# Mutating a helical minibinder against a Bacillales spore coat protein

The starting design was a 69-residue minibinder, made of two helices joined by a loop and set against a spore coat protein from Bacillales.

Target sequence: MSSNKEESEHVLCGALVELKSFQDLLKDSPTKYFGNLLAKIVGTDTIPFFLITKTGDLLSLIDTDECFETNYFRVESIDREKCCTTISLLRPLDIEGNLCNSLCDVVRLEKSPTCKVVDLSSVCAIQPLDTKLLTRKIIIEPKW

Starting binder: NEKLRRYLRRLRRTRRLLRRRREEFKRIARSYPEDVSNEEKEEEVDRFFEKAENFYDKLIEFLGLVLRQ

Computed backbone of the complex, before any changes:
Amino acid sequence: MSSNKEESEHVLCGALVELKSFQDLLKDSPTKYFGNLLAKIVGTDTIPFFLITKTGDLLSLIDTDECFETNYFRVESIDREKCCTTISLLRPLDIEGNLCNSLCDVVRLEKSPTCKVVDLSSVCAIQPLDTKLLTRKIIIEPKW
Amino acid sequence: NEKLRRYLRRLRRTRRLLRRRREEFKRIARSYPEDVSNEEKEEEVDRFFEKAENFYDKLIEFLGLVLRQ
Repeated sequence: MSSNKEESEHVLCGALVELKSFQDLLKDSPTKYFGNLLAKIVGTDTIPFFLITKTGDLLSLIDTDECFETNYFRVESIDREKCCTTISLLRPLDIEGNLCNSLCDVVRLEKSPTCKVVDLSSVCAIQPLDTKLLTRKIIIEPKW
Repeated sequence: NEKLRRYLRRLRRTRRLLRRRREEFKRIARSYPEDVSNEEKEEEVDRFFEKAENFYDKLIEFLGLVLRQ
């Protein structure tokens, strides 16, 4: 027996667990050699996504150390019992390689070390960005 | 909410495209220089796409719950 709120939160948490799982396969395949192949075909070890709040807006978070704001996230870990998700912030870059605030100018995403914990109760949608895997050609820079 | 219904249709379309992409990835994997059998390559592709399809299944389920509110 679950309330609509608990049921939807459980489903969303489960979705993020699945996202983390296939993102991890891009990095850590059971066969050493094949893991590199999946990464080459997909072009990245990251499946970036937006979070859409209940007001219909894209969630925006700030990295105060690097002084950038972003809507682009990478899932890093999920606490399945509490449905708490740790995400990392991706740096949105334009064609010149500069940080940009406009969604229309973003051509690259760069990993950052900044992580945030997100309360999923305020989220009404996850929008994964299209990659070579998912139908569109978006350049995502994996950075080590 | 009409924006969310458009998003739901887009998710369903993407899920269908993933099923076709699975077969394409198997063809690509078979052409890759091999340390492993084609059967092992195809199993890895299947495992990856099963997870990706599960992700989209859960997103579609979630959006269905949101739309019922």

The binder's second helix laid Phe48, Phe55, Leu59 and Phe62 along a largely hydrophobic surface formed by the target's N-terminal helices and the strand from Cys124 to Pro128. On the first helix, Tyr7 reached that strand and Phe25 rested against target Ile41, Val42 and Leu133. All structures and binding changes here were computed, reflecting how a structure prediction model rated each variant's interface, and none was measured.

## Round 1: Arg21Val and Lys41His

This pair was predicted to weaken binding greatly, and no reliable pose emerged. Binder Arg21 had hydrogen-bonded to the backbone of target Lys132 and Leu133, which a valine side chain cannot do. Binder Lys41 had lain against target Phe34. Either change could have been responsible.

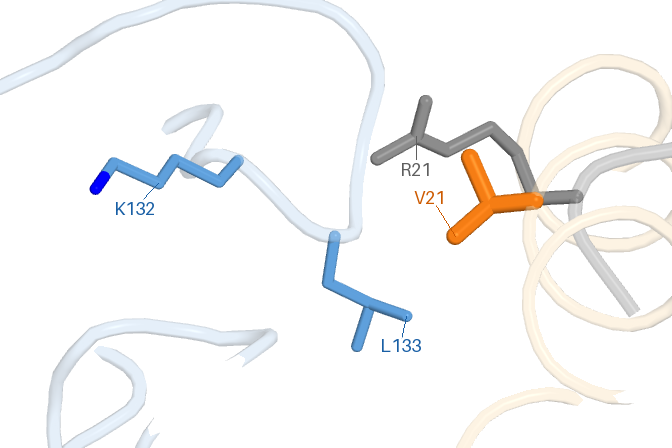
Arg21Val laid onto the earlier pose near target Lys132 and Leu133, with the old side chain gray, the new one orange and target residues blue. Only one of the repeated predictions is pictured each time, with dashes for its possible hydrogen bonds; only those that persist from model to model count as bonds in the text.

## Round 2: Tyr32Leu and Phe55Val

Predicted binding fell sharply, and the model could not place the binder confidently. Binder Tyr32, in the loop, had touched target Leu37, while Phe55 had sat among target Ala15, Glu18, Leu19, Phe22 and Pro128. Valine is probably too short to span that pocket, although both mutations removed an aromatic ring.

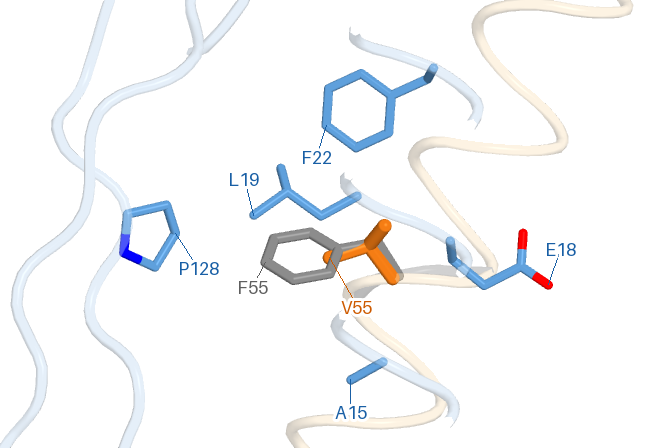
Phe55Val laid onto the earlier pose, with target Ala15, Glu18, Leu19, Phe22 and Pro128.

## Round 3: Glu2Arg and Asn54Arg

These mutations were predicted to weaken binding, and the pose changed. Binder position 2 had no steady contact before or after. Binder Asn54 had leaned on target Glu18, but arginine found no lasting partner despite its complementary charge. The contacts did not explain the move.

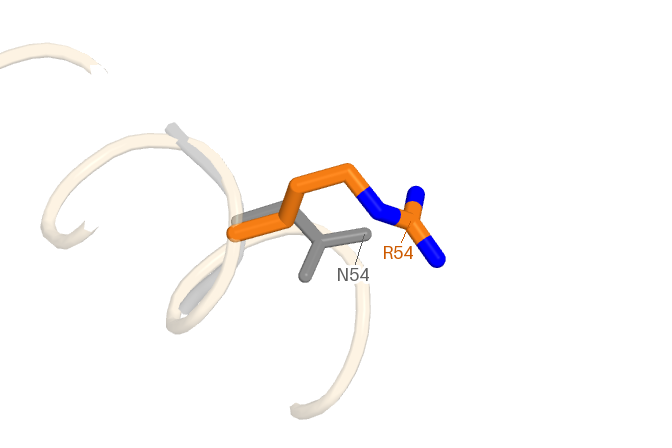
Asn54Arg, with the old binder laid onto the new pose and no target residue near enough to draw.

## Round 4: Pro33Met and Asp35Val

The result was a large predicted loss of binding, with no dependable pose. In the binder's loop, Pro33 had only grazed target Tyr33, and Asp35 had made no steady contact. Proline restricts the backbone and aspartate often stabilizes turns, so the loop's shape may have suffered.

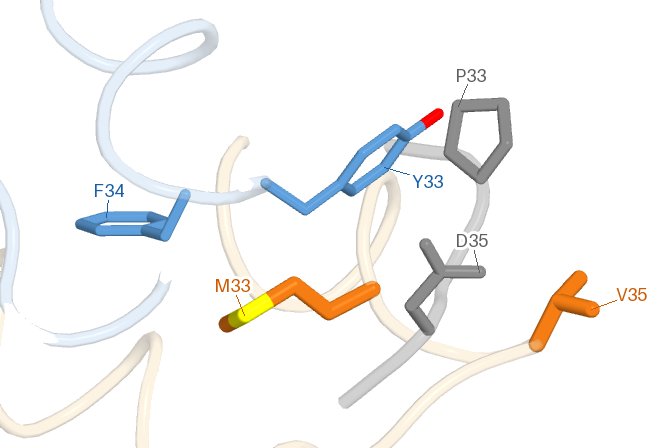
Pro33Met and Asp35Val laid onto the earlier pose near target Tyr33 and Phe34.

## Round 5: Leu17Arg and Leu65Ile

Binding was predicted to weaken, with the binder sitting differently. Binder position 17 stayed clear of the target. Binder Leu65 had rested on target Glu7, Ser8 and Val11, whereas isoleucine held no steady contact. Branching close to the backbone may have fitted this helix surface less well.

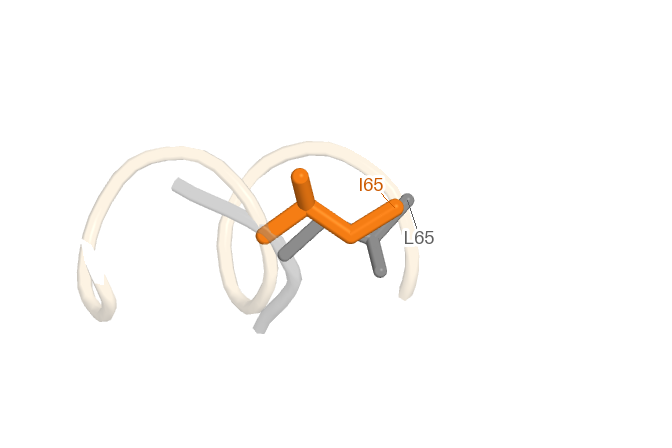
Leu65Ile, with the old binder laid onto the new pose and no target residue within drawing range.

## Round 6: Arg47Glu and Phe62Val

Together these were predicted to strengthen binding, and the variant became the best design so far. Binder Arg47 had only brushed target Leu25 and Pro30, while glutamate settled against Leu25, as did binder Lys51. Binder Val62 kept target Val11 and Leu12 but gave up the ring's contacts with Ser8 and Cys124. The smaller side chain may have let the helix seat more comfortably.

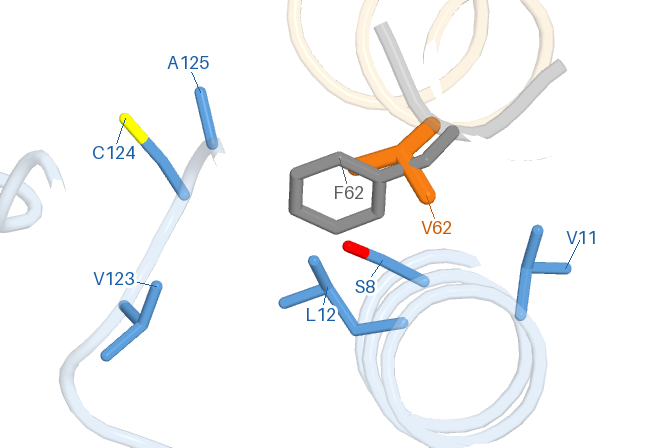
Phe62Val with target Ser8, Val11, Leu12, Val123, Cys124 and Ala125.

## Round 7: Lys58Leu and Glu61Lys

Predicted binding strengthened, and both mutations were carried forward. Binder Leu58 retained lysine's contacts with target Val11, Gly14 and Ala15 but lost Glu18. That small, nonpolar patch plausibly suited leucine better than a charged residue. Binder position 61 stayed against target Val11, now bringing a positive charge toward an acidic target helix. Elsewhere, binder Val36 reached target Phe34, and binder Gln69 reached target Asn4.

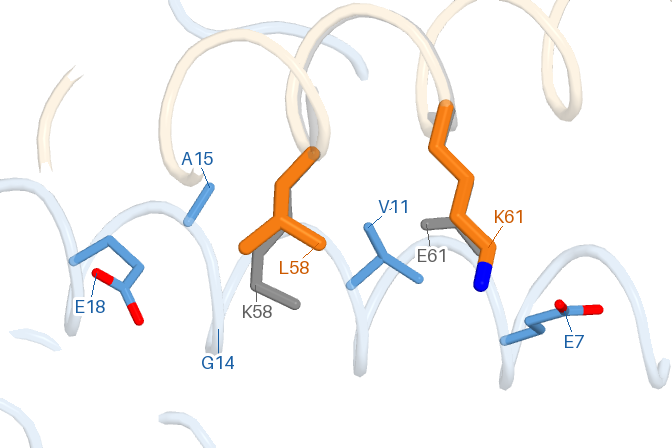
Lys58Leu and Glu61Lys with target Glu7, Val11, Gly14, Ala15 and Glu18.

## Round 8: Phe48Trp and Gln69Arg

Against the best design so far, this variant was predicted to bind much more weakly, in a different pose. Binder Phe48 had nestled among target Phe22, Leu25, Leu26 and Leu38. Tryptophan kept only Leu38 and met Ser29, Thr31 and Leu37 instead, suggesting a poor fit for the larger ring. At the binder's tip, position 69 traded target Asn4 for a faint contact with Cys124.

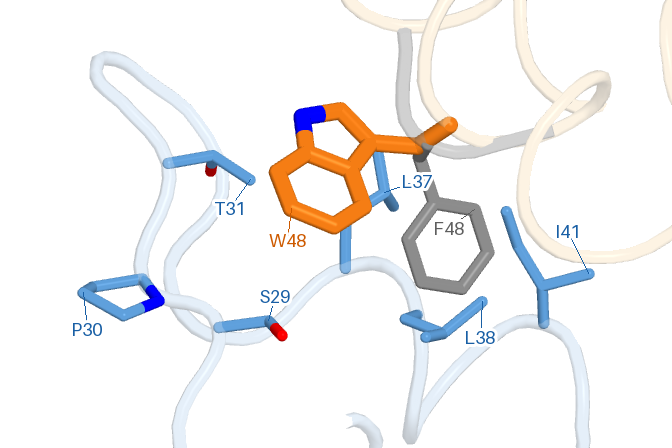
Phe48Trp, with the old binder laid onto the new pose, near target Ser29, Pro30, Thr31, Leu37, Leu38 and Ile41.

## Round 9: Phe48Met and Phe55Val

A steep drop in predicted binding followed, and no trustworthy pose remained. Both binder rings had flanked target Phe22, with Phe55 also reaching target Ile126 and Pro128. Methionine and valine are hydrophobic but lack a broad, flat face. Because Phe55Val had also appeared in round 2, methionine's own effect remained unclear.

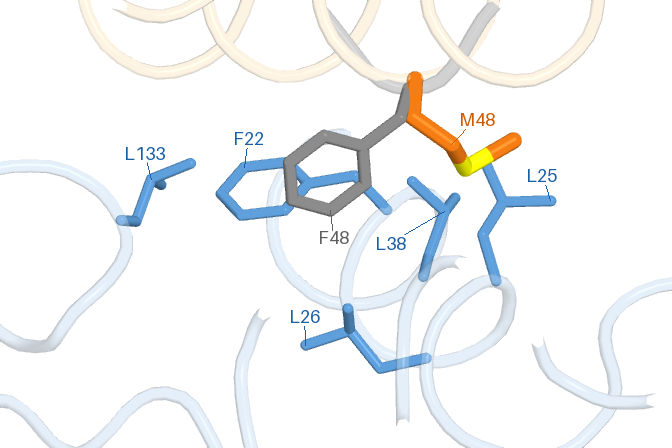
Phe48Met laid onto the earlier pose, with target Phe22, Leu25, Leu26, Leu38 and Leu133.

## Round 10: Leu59Phe and Gln69Leu

The model predicted far weaker binding and settled on no clear pose. Binder Leu59 had fitted against target Ile126 and Pro128, where a rigid ring may have been too bulky. Binder Gln69, which had touched target Asn4, lost its polar amide at the same time.

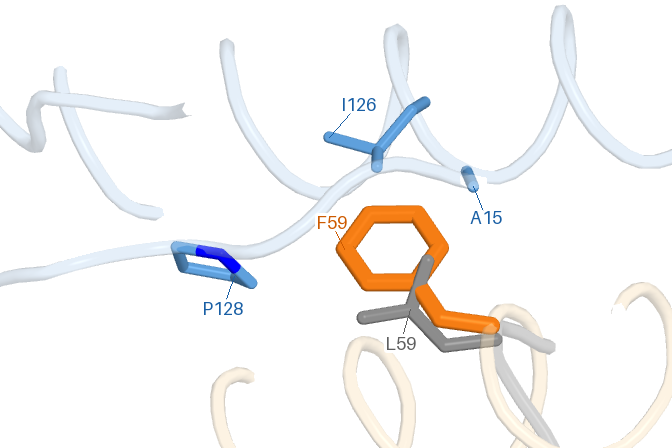
Leu59Phe with target Ala15, Ile126 and Pro128.

## Round 11: Glu44Ile and Ala52Gln

This combination was predicted to strengthen binding and became the new best design so far. Binder Glu44 had touched target Phe34 and Leu38. Isoleucine kept only Leu38, but probably benefited from bringing no charge to that hydrophobic surface. Binder Gln52 lay against target Phe22, as alanine had. Farther away, binder Lys3 gained a salt bridge with target Asp57, while binder Leu59 lost target Pro128.

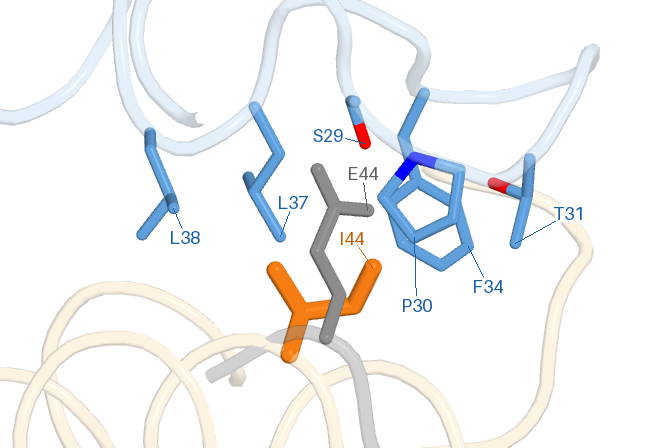
Glu44Ile with target Ser29, Pro30, Thr31, Phe34, Leu37 and Leu38.

## Round 12: Val36Met and Leu59Trp

Binding was predicted to weaken severely, leaving the pose uncertain. Binder Val36 had rested on target Phe34, and binder Leu59 on target Ile126. Together with round 10, this suggested little room for an aromatic ring at position 59, though neither substitution was tested alone.

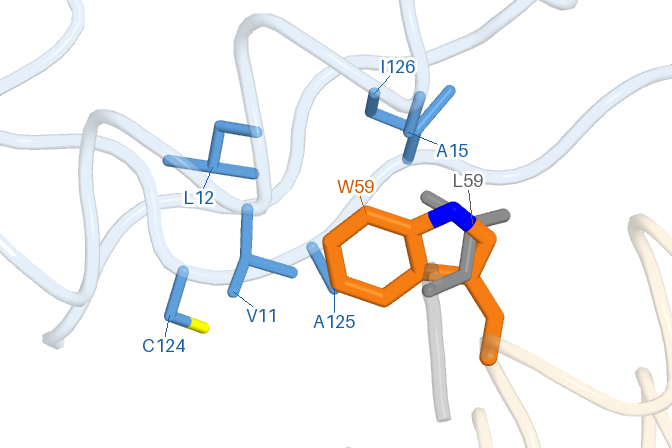
Leu59Trp with target Val11, Leu12, Ala15, Cys124, Ala125 and Ile126.

## Round 13: Lys51Glu and Phe55Leu

These changes were predicted to weaken binding greatly. Binder Lys51 had hydrogen-bonded to target Ser21. Glutamate lost that bond and sat near target Glu18, a likely source of repulsion. Binder Leu55 still touched target Ala15, Leu19 and Phe22, but no longer reached Ile126 and Pro128 on the strand as phenylalanine had.

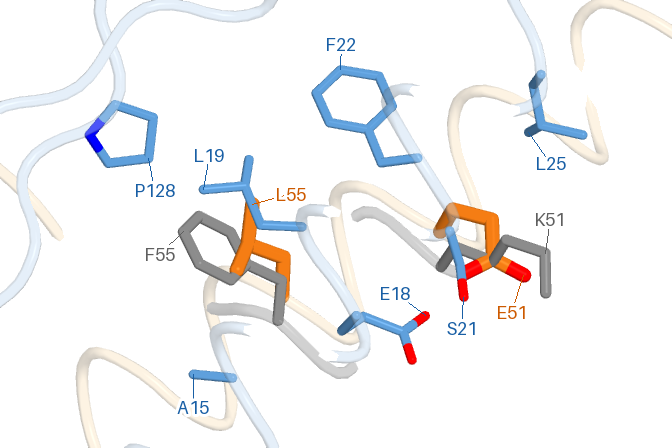
Phe55Leu and Lys51Glu with target Ala15, Glu18, Leu19, Ser21, Phe22, Leu25 and Pro128.

## Round 14: Leu11Tyr and Arg68Ser

Stronger binding was predicted, and both mutations were kept. Binder Leu11 had scarcely reached target Ile126, whereas tyrosine lay against Ala125 and hydrogen-bonded to the Ile126 backbone. An exposed strand edge offers just such partners for a hydroxyl. Binder Ser68 bonded to target Asn4, where arginine had made no steady contact. Binder Glu34 also shifted from target Phe34 to Leu37 and Lys40.

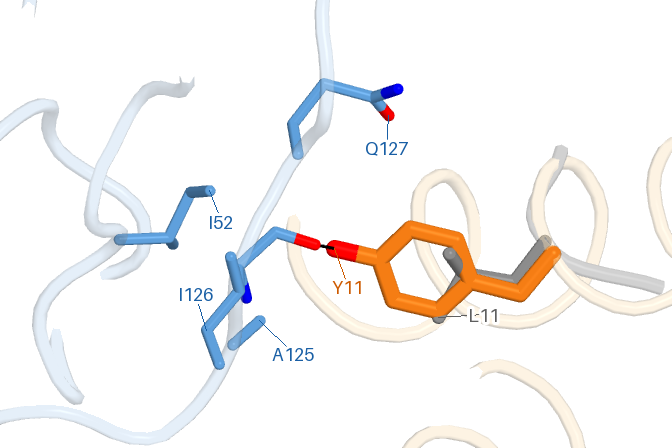
Leu11Tyr with target Ile52, Ala125, Ile126 and Gln127.

## Round 15: Tyr11Leu and Glu34Asp

Predicted binding weakened relative to the best design so far. Restoring leucine at binder position 11 removed the contacts with target Ala125 and Ile126. Binder Asp34 lost glutamate's contact with target Leu37 and its salt bridge with Lys40, probably because the same charge sat on a shorter side chain.

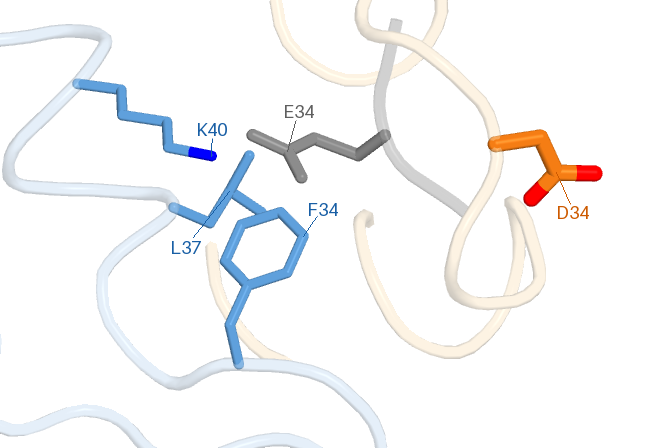
Glu34Asp with target Phe34, Leu37 and Lys40.

## Round 16: Arg10Pro and Leu58Gly

The pair was predicted to weaken binding. Binder Arg10 had hydrogen-bonded to target Gln127, and proline made no steady contact. Binder Gly58 only skimmed target Val11 and Ala15, which leucine had covered along with Gly14. Proline and glycine also tend to destabilize helices, which may have added to the loss.

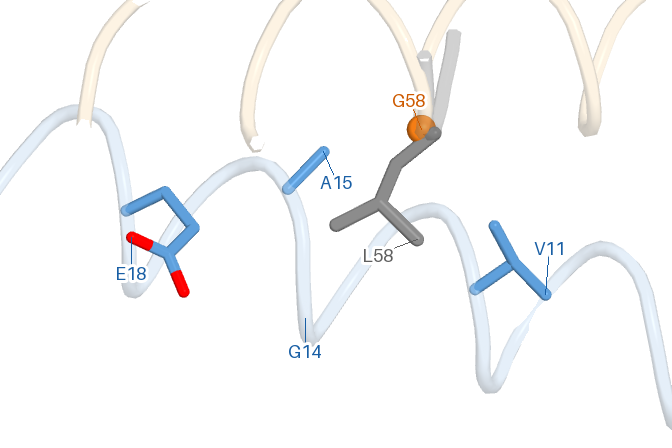
Leu58Gly with target Val11, Gly14, Ala15 and Glu18.

## The resulting design

The best design overall came from round 14 and carried Leu11Tyr, Glu44Ile, Arg47Glu, Ala52Gln, Lys58Leu, Glu61Lys, Phe62Val and Arg68Ser. It was predicted to bind far more strongly than the starting design, with a confidently modelled interface.

Final binder: NEKLRRYLRRYRRTRRLLRRRREEFKRIARSYPEDVSNEEKEEIVDEFFEKQENFYDLLIKVLGLVLSQ

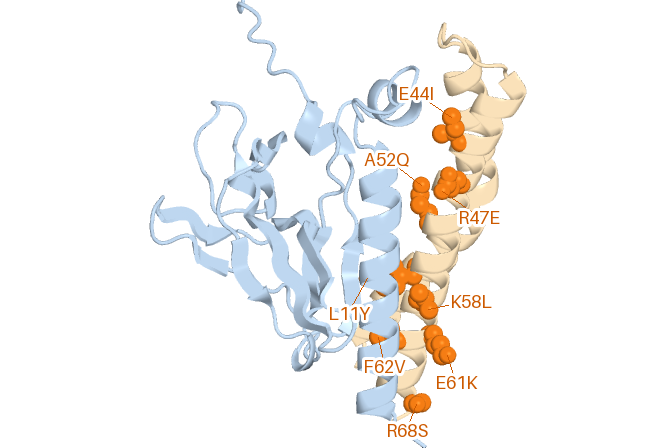
The whole final complex, with the target pale blue, the binder pale orange and side chains that differ from the start as orange spheres.

## What this target wants from a binder

Mutations came in pairs, so each single-position preference is an inference. The predictions favored a hydrophobic core on the binder's second helix, with phenylalanines at 48 and 55 flanking target Phe22. Around them, they favored aliphatic side chains: Ile44 on target Leu38, Leu58 and Val62 near target Val11, Leu59 on target Ile126, and Leu65 near target Ser8.

At the rim, they favored polar groups with suitable reach: binder Arg10 to target Gln127, Tyr11 to the Ile126 backbone, Glu34 to Lys40, Lys51 to Ser21, Lys61 to Glu7 and Ser68 to Asn4.

They disfavored variants that shrank binder Phe55, replaced Phe48, put an aromatic ring at 59 or placed a negative charge at 51 near target Glu18. Variants with proline and glycine in the helices, or with hydrophobic replacements for loop residues Pro33 and Asp35, were also predicted to bind more weakly.